The target was an archaeal peptidylprolyl isomerase, an enzyme of the class that interconverts cis and trans peptide bonds preceding proline.

Target sequence: MPMRIPGRYAHARHILVGSKSEAQAILNEITNARKPLRMFKKMARDYSKCPTAEKKGDLGEFHERQMDPAFSRQVWAQELESCDCFIKTRFGFHLIWVHSRDD

The binder was a nanobody (VHH) of 123 residues.

Starting sequence: EVQLVESGGGLVQAGGSLRLFCAASGFTVSLYPMSWLRQAPGKRREWVALITPMGLTSYADSVKDRFTISRDNAKNTVSLQMNSLKPEDTAIYFCARAQTIFPGQQEEDYKYWGQGTQVTVSS

Folding the sequences together gives this model.
């Protein structure tokens, strides 16, 4: 039986890189690709510095308070099943792909 | 009151195995990301492994493929199976409740800690 704490949950992927220029280059590849999600997964596996790279960036389901606040704000703001920007946290620069979220 | 109590540490020969346990009270472990960290003599606590509420696991490069984090929701415990132990694995191992699901959080990012359990690997 799944137990949930109060609040909102999301399922997303991310790519973590160390510089703005890397993040922009990856974003350009994703937005120019014929299949953007497929490209996102490839870029995550090939370039992400997070251990989730082995899972093509998949973070699984997470609670809104179980992420950096800037990351969570972006997850709940951006369009589902797309990636058109990157954000900065203390870990570096993130590209995010949101599969689903509670509203 | 949130409490975390580690056990299972001890002295082991290089190449051996140990299993650590973390008993949690005051919260349900399956609802929070949980980590193991370790502190070698003279060093800061470093992240070792993380398990998310969904059960996704992550490991520091130095322990990958040798250590396995797992969770027993019925007993409200987290475990760390440590295989192929090396002298450099010698440390106090801590169970902690993580604030985020991001692997590799620094020790300042953890609010709730256990007392630690000593693991000593002899060469």
């Amino acid at each position: 039986m799944p137990m949930r704490i109060p609040g909102r949950y999301a399922h997303a992927r991310h790519i973590l890189v160390g510089s703005k220029s890397e993040a922009q280059a990856i974003l350009n590849e994703i937005t120019n690709a014929r299949k953007p999600l497929r490209m996102f997964k490839k870029m995550a596996r090939d370039y992400s510095k997070c251990p989730t790279a082995e899972k093509k960036g998949d973070l699984g389901e997470f609670h809104e308070r179980q992420m950096d606040p800037a990351f969570s704000r972006q997850v709940w703001a951006q369009e589902l099943e797309s990636c058109d920007c990157f954000i900065k946290t203390r870990f570096g620069f993130h590209l995010i792909w949101v599969h689903s979220r509670d509203d | 009151e949130v409490q975390l109590v580690e056990s299972g540490g001890g002295l082991v020969q290089a190449g051996g195995s140990l299993r650590l346990f973390c008993a949690a009270s005051g919260f349900t472990v399956s609802l929070y990301p949980m980590s193991w960290l370790r502190q070698a003599p003279g060093k800061r606590r470093e992240w070792v492994a993380l398990i998310t509420p969904m059960g996704l696991t992550s490991y520091a490069d130095s322990v990958k493929d040798r250590f396995t984090i797992s969770r027993d929701n019925a007993k409200n415990t987290v475990s760390l199976q440590m295989n192929s132990l090396k002298p450099e694995d010698t440390a106090i191992y801590f169970c902690a409740r993580a604030q985020t699901i991001f692997p590799g959080q620094q020790e300042e990012d953890y609010k709730y800690w256990g007392q630690g359990t000593q693991v000593t690997v002899s060469s």

The site on the target combined a hydrophobic patch (Leu59, Phe62, Met67 and Phe91) with polar neighbors such as Glu61, Gln66 and Arg90 and the N-terminal segment from Met3 to Ile5. Residues are numbered sequentially along each chain, not by an antibody scheme. All structures and binding effects were computed, not measured. Each candidate was built on, and compared with, the best design up to that point, called the baseline.

## Candidate 1: Thr100Tyr

Thr100, in the binder's CDR3, rested against target Gln66 and Met67. The binder bearing Thr100Tyr was predicted to engage the target more tightly than the starting design, and it became the baseline. Tyrosine kept those contacts and also reached target Asp68, Pro69 and Phe91, so its ring probably covered surface that threonine had left open.

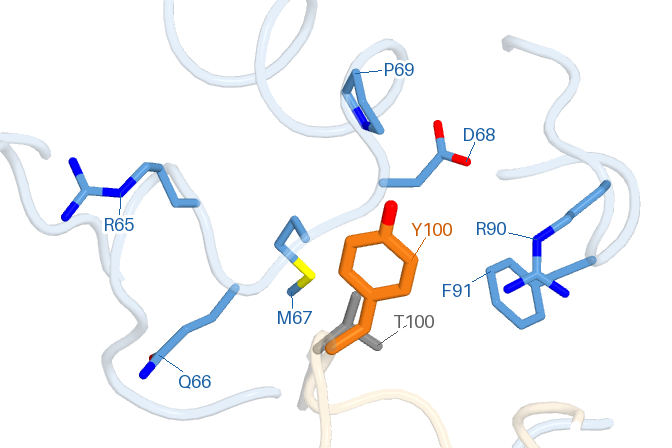
Thr100Tyr near target Gln66, Met67 and Phe91, with the old side chain gray, the new one orange and target residues blue. Each close-up shows one of several predicted models, with close polar atoms joined by dashes; the discussion ignores those that don't recur across predictions.

## Candidate 2: Tyr100Ser

Binder Tyr100 lay along target residues Gln66 to Pro69 and against Phe91. The modelled grip of the Tyr100Ser variant loosened sharply, and tyrosine was retained. No reliable pose emerged, perhaps because serine was too small to replace the ring's packing.

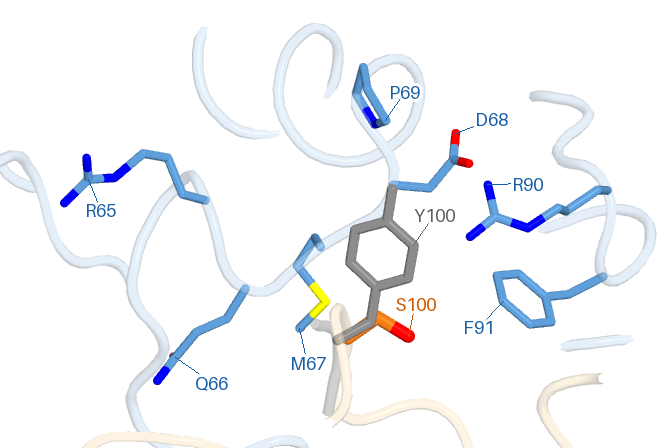
Tyr100Ser beside target Gln66, Met67, Pro69 and Phe91.

## Candidate 3: Ile101Met

Ile101 in CDR3 nestled among target Leu59, Phe62 and Met67, and its backbone hydrogen-bonded to that of Gln66. When Ile101Met was put into the binder, predicted affinity fell, so isoleucine stayed. Methionine preserved the hydrogen bond but traded packing on target Leu59 for Gln66, and binder Gln105 left target Phe91. A compact, branched side chain seemed to fit this patch better than a flexible one.

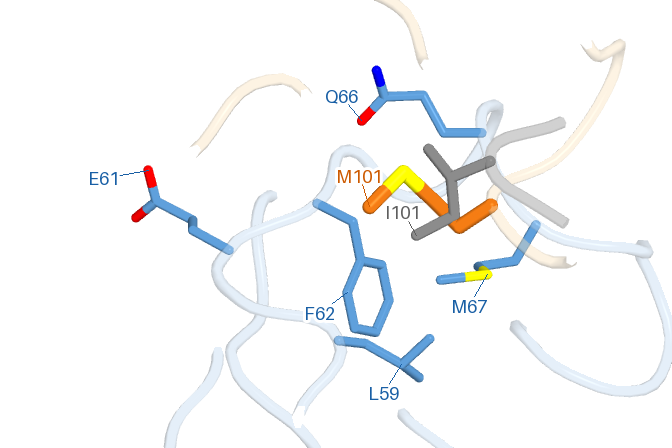
Ile101Met among target Leu59, Phe62, Gln66 and Met67.

## Candidate 4: Pro103Tyr/Gln105Glu

In CDR3, Pro103 touched target Cys50 and Pro51, while Gln105 touched target Phe91. In predicted binding, the Pro103Tyr/Gln105Glu variant was severely impaired, and it was dropped. Tyr103 held only target Pro51, Glu105 found no lasting partner, and CDR1 lost its packing on target Met3 and Ile5. Removing the rigid proline may have unsettled the loop, although the mutations' effects could not be separated.

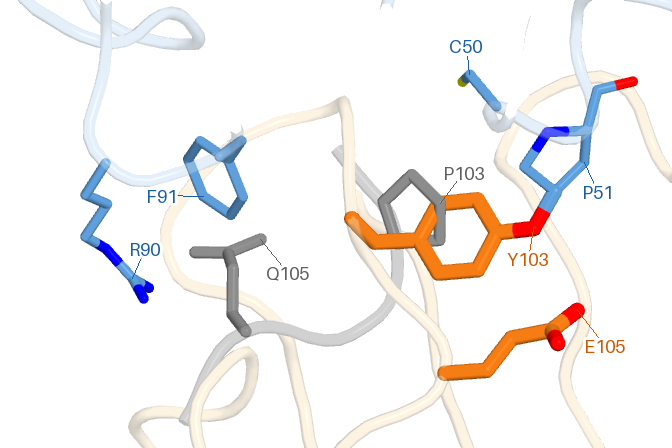
Pro103Tyr/Gln105Glu with target Cys50, Pro51, Arg90 and Phe91.

## Candidate 5: Tyr100Glu

The partners of binder Tyr100 included the target's nonpolar Met67 and Phe91 and its acidic Asp68. The binder bearing Tyr100Glu was predicted to engage the target far less tightly than the baseline and was set aside. It could not be placed with confidence. Glutamate presumably sacrificed the aromatic packing and may also have been repelled by Asp68.

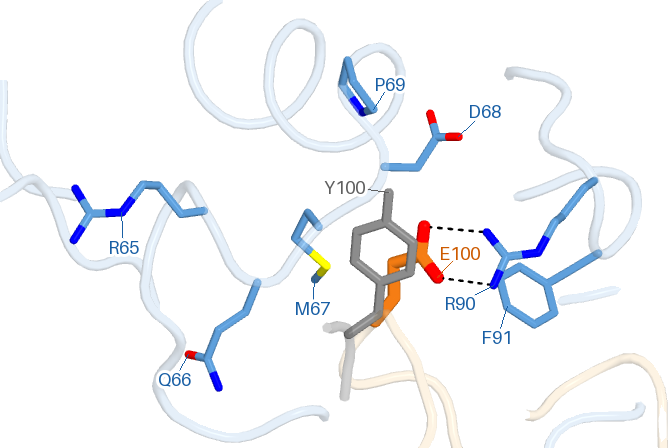
Tyr100Glu near target Met67, Asp68 and Phe91.

## Candidate 6: Met54Ser

Met54 in CDR2 leaned on target Glu61. The computed grip of the Met54Ser variant tightened, making it the new baseline. Serine sat against target Gly60 instead. Since glycine has no side chain, a small residue may have let the loop settle more comfortably against this strand.

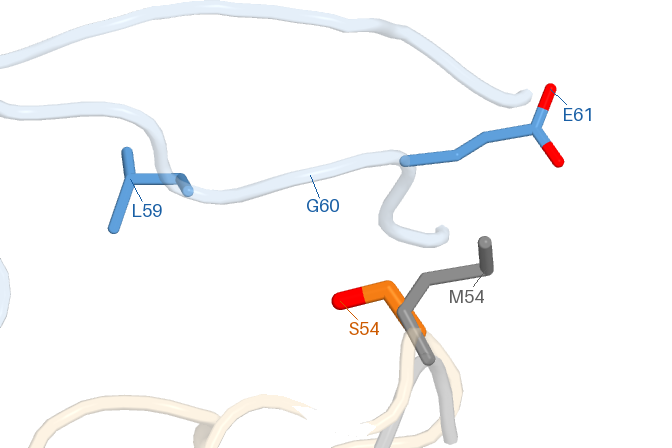
Met54Ser beside target Leu59, Gly60 and Glu61.

## Candidate 7: Ser54Leu

Binder Ser54 now contacted target Gly60. When Ser54Leu was introduced, expected affinity fell steeply, and serine was kept. Leucine touched target Glu61 as well as Gly60, but its bulk probably crowded the strand. An added contact did not mean a better fit.

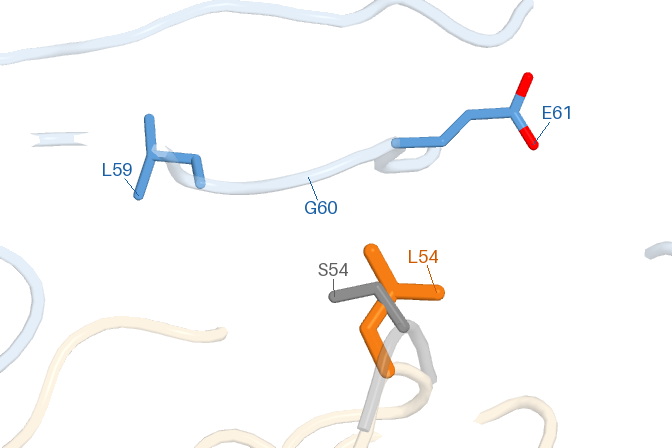
Ser54Leu beside target Leu59, Gly60 and Glu61.

## Candidate 8: Leu56Ile

Leu56 in CDR2 lay against target Lys55 and Leu59. Binding-wise, the Leu56Ile variant was predicted to be essentially unchanged, so the baseline stood. Isoleucine met the same partners, suggesting that this spot accepted either branching pattern.

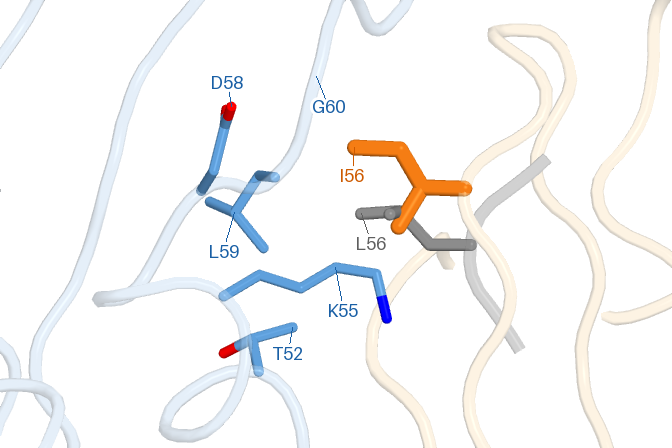
Leu56Ile near target Lys55, Asp58 and Leu59.

## Candidate 9: Tyr100Trp/Asp109Trp

In this baseline, binder Tyr100 covered target Gln66, Met67, Asp68 and Phe91, and Asp109 of CDR3 formed a salt bridge with target Arg90. The binder bearing Tyr100Trp/Asp109Trp was computed to engage the target less tightly and was not kept.

Trp100 added target Pro69 and Trp109 reached target Leu16 and Phe91, but the pose shifted. Binder Gln99 gained a hydrogen bond to target Arg90, while the salt bridge and CDR1's packing on target Ile5 disappeared. Those losses may have outweighed the gains, though neither mutation could be blamed alone.

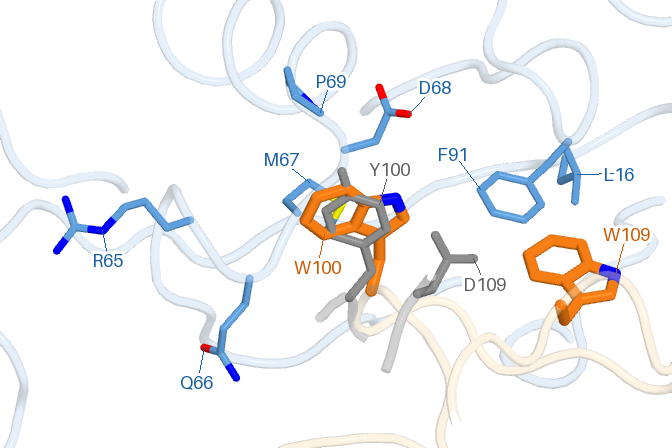
Tyr100Trp/Asp109Trp with target Leu16, Met67, Pro69 and Phe91.

## Candidate 10: Tyr32His/Ser54Asn

Tyr32 in CDR1 touched target Ile5, and binder Ser54 touched target Gly60. The predicted grip of the Tyr32His/Ser54Asn variant loosened greatly, leaving the baseline in place. His32 only grazed target Ile5 and Gln66, while Asn54 remained on Gly60. Weaker CDR1 packing, extra bulk at position 54, or both could have been responsible.

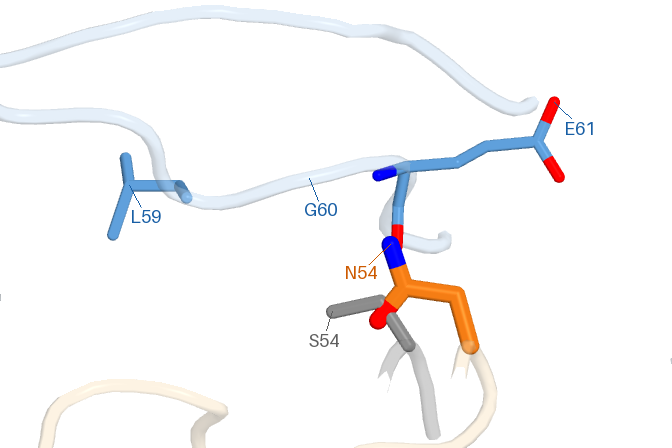
Ser54Asn beside target Leu59, Gly60 and Glu61.

## Candidate 11: Ser54Arg/Gln99Ser

Binder Ser54 rested on target Gly60, and Gln99 in CDR3 merely brushed target Arg65 and Gln66. With Ser54Arg/Gln99Ser in the binder, modelled affinity dropped sharply, and the pair was discarded. Arg54 formed a salt bridge with target Glu61, and Ser99 made only faint contacts. The result again fitted a size limit at position 54, even with complementary charge, although Gln99Ser may have contributed.

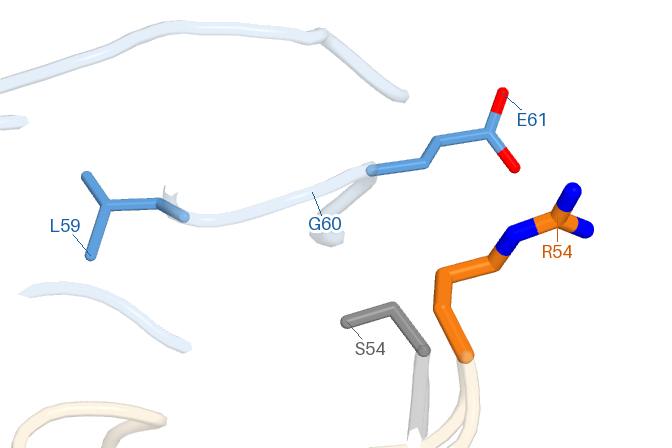
Ser54Arg beside target Leu59, Gly60 and Glu61.

## Candidate 12: Tyr32Phe

Binder Tyr32 pressed against target Ile5. In computed binding, the Tyr32Phe variant was about unchanged, and tyrosine remained. Phenylalanine kept the Ile5 contact, while binder Phe102 picked up target Leu59. The hydroxyl at position 32 appeared dispensable.

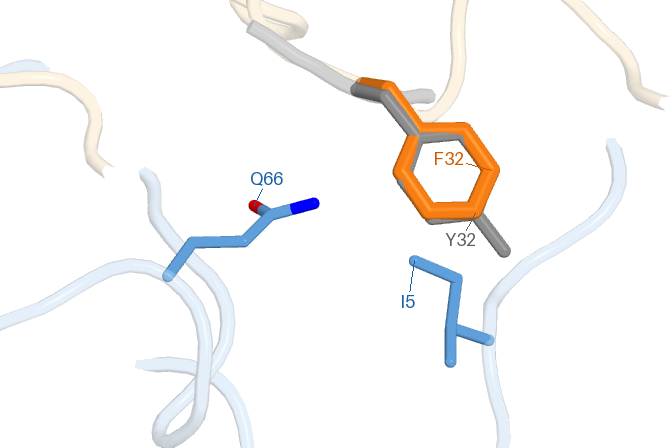
Tyr32Phe with target Ile5 and Gln66.

## Candidate 13: Leu31Tyr

Leu31 in CDR1 packed against target Met3, Arg4 and Ile5 and made a backbone hydrogen bond to Gln66. The binder bearing Leu31Tyr was expected to engage the target less tightly than the baseline, so leucine stayed. Tyrosine lost Met3 but kept the other contacts, and binder Phe102 again gained target Leu59. The flat ring probably matched the N-terminal segment less well.

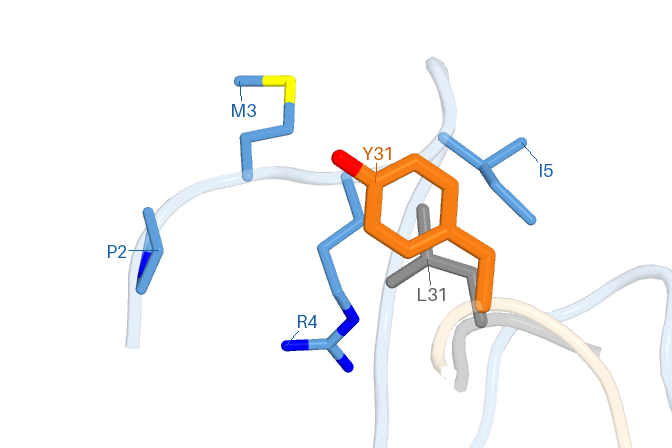
Leu31Tyr along target Pro2, Met3, Arg4 and Ile5.

## Candidate 14: Gln106Arg

Gln106 in CDR3 scarcely reached target Arg90. The modelled grip of the Gln106Arg variant tightened, and it became the baseline. Arg106 packed against Arg90 despite their like charges. Binder Phe102 also gained target Leu59, while binder Pro103 lost target Cys50. Arginines can stack their flat guanidinium groups, and binder Asp109 may have offset the repulsion, but the contacts did not fully explain the gain.

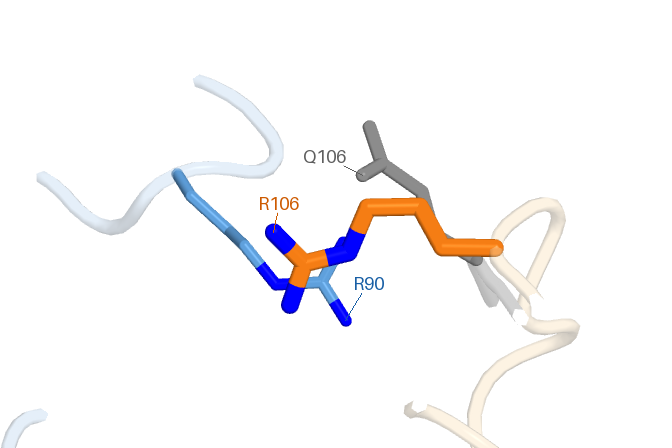
Gln106Arg next to target Arg90.

## Candidate 15: Gln105Ser

Binder Gln105 had no persistent target contact in this baseline. When Gln105Ser was put into the binder, predicted affinity roughly held, and the mutation was not carried forward. Serine also lacked a partner, so this side chain probably contributed little.

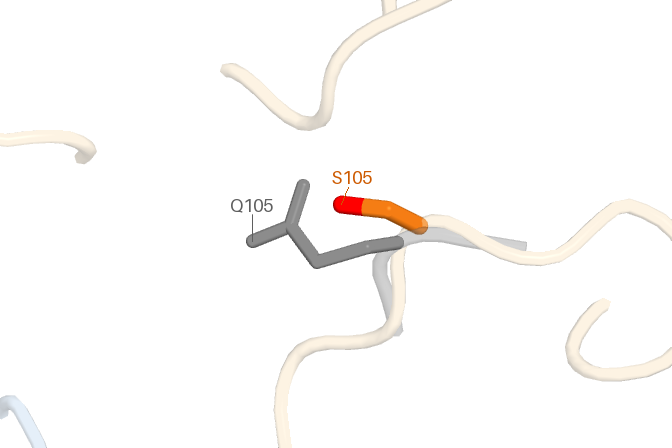
Gln105Ser, with no target residue near enough to be drawn.

## Candidate 16: Ser58Leu/Phe102Leu

Ser58 in CDR2 touched target Pro51, and Phe102 in CDR3 sat among target His14, Leu59, Met67, Phe71, Phe91 and His94. Binding-wise, the Ser58Leu/Phe102Leu variant was predicted to be improved, and both mutations entered the baseline.

Leu58 covered target Pro51 and Thr52, whereas Leu102 retained only target His14, Met67 and Phe91. Added packing at position 58 may have outweighed a loss at 102, or the smaller residue may have fitted the pocket more easily. Neither mutation was tried alone.

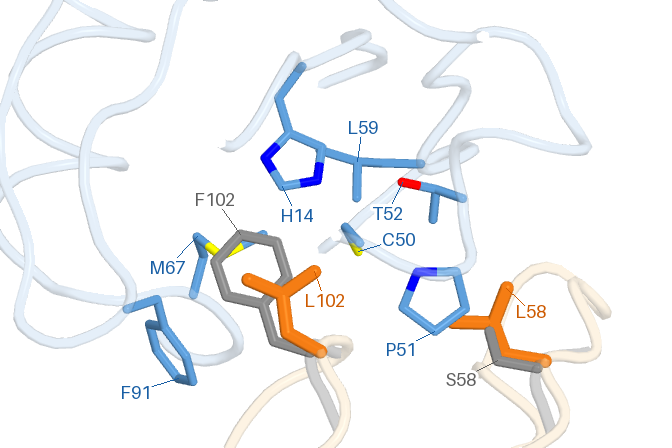
Ser58Leu/Phe102Leu with target His14, Pro51, Thr52, Met67 and Phe91.

## Candidate 17: Arg106Gln

Binder Arg106 still lay against target Arg90. The binder bearing the reversion Arg106Gln was predicted to engage the target less tightly, so arginine was retained. Glutamine made no stable contact, and binder Leu102 lost target His14, although binder Pro103 and Gln105 regained target Cys50 and Phe91, respectively. Arginine was thus preferred in both backgrounds, plausibly for its packing on Arg90.

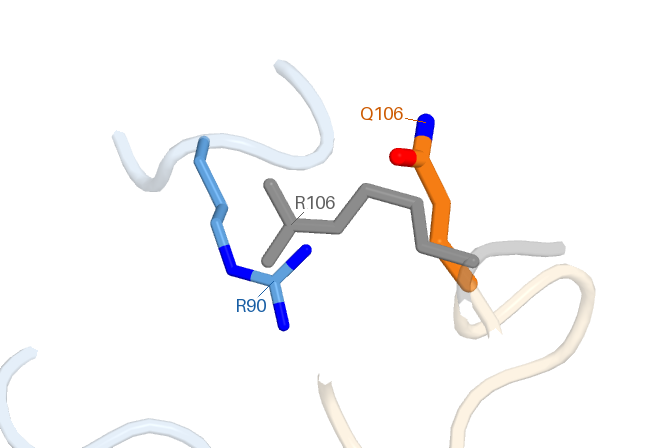
Arg106Gln next to target Arg90.

## Candidate 18: Leu31Trp/Tyr100Lys

Binder Leu31 contacted target Met3, Ile5 and Gln66, while binder Tyr100 covered target Gln66 to Asp68 and Phe91. The computed grip of the Leu31Trp/Tyr100Lys variant loosened, and the baseline stood. The nanobody adopted a different pose, with Trp31 making a backbone hydrogen bond to target Lys42 and Lys100 just skimming target Tyr47. Altering both positions together probably undermined the original binding mode.

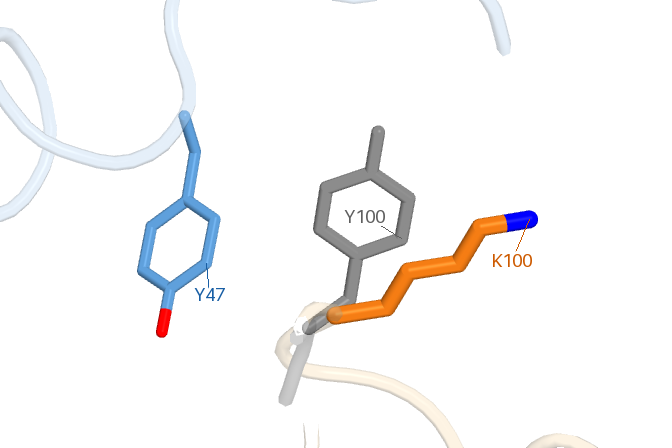
Tyr100Lys near target Tyr47, with the old binder superimposed on the new pose.

## The resulting design

Candidate 16 was the best overall. It carried Met54Ser/Ser58Leu/Thr100Tyr/Phe102Leu/Gln106Arg, had a confidently modelled interface, and was predicted to bind far better than the start.

Final sequence: EVQLVESGGGLVQAGGSLRLFCAASGFTVSLYPMSWLRQAPGKRREWVALITPSGLTLYADSVKDRFTISRDNAKNTVSLQMNSLKPEDTAIYFCARAQYILPGQREEDYKYWGQGTQVTVSS

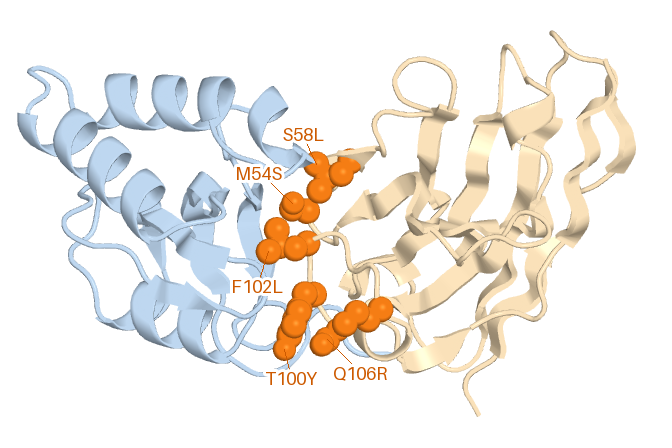
The final complex, with the target pale blue, the binder pale orange and side chains that differ from the start as orange spheres.

The predictions favored an interface centered on CDR3. Binder position 100 did best with tyrosine spanning target Gln66 to Asp68 and Phe91, and position 101 with isoleucine on the hydrophobic patch, its backbone paired with Gln66. Leu102 and Pro103 continued this nonpolar surface. Opposite target Arg90, arginine was favored over glutamine at binder position 106, alongside the salt bridge from Asp109.

In CDR2, the predictions favored a small serine at 54, facing target Gly60 and Glu61, either leucine or isoleucine at 56, and leucine at 58 when paired with Leu102. In CDR1, they favored leucine at 31 and tyrosine or phenylalanine at 32 against the target's N-terminal segment.

Single mutations argued against serine or glutamate at binder position 100, methionine at 101, bulk at 54 and tyrosine at 31. Replacing Pro103 or Asp109 also looked unfavorable, though only double mutants supported this. Overall, the predictions favored side chains sized to their part of the surface over those that simply added contacts or opposite charges.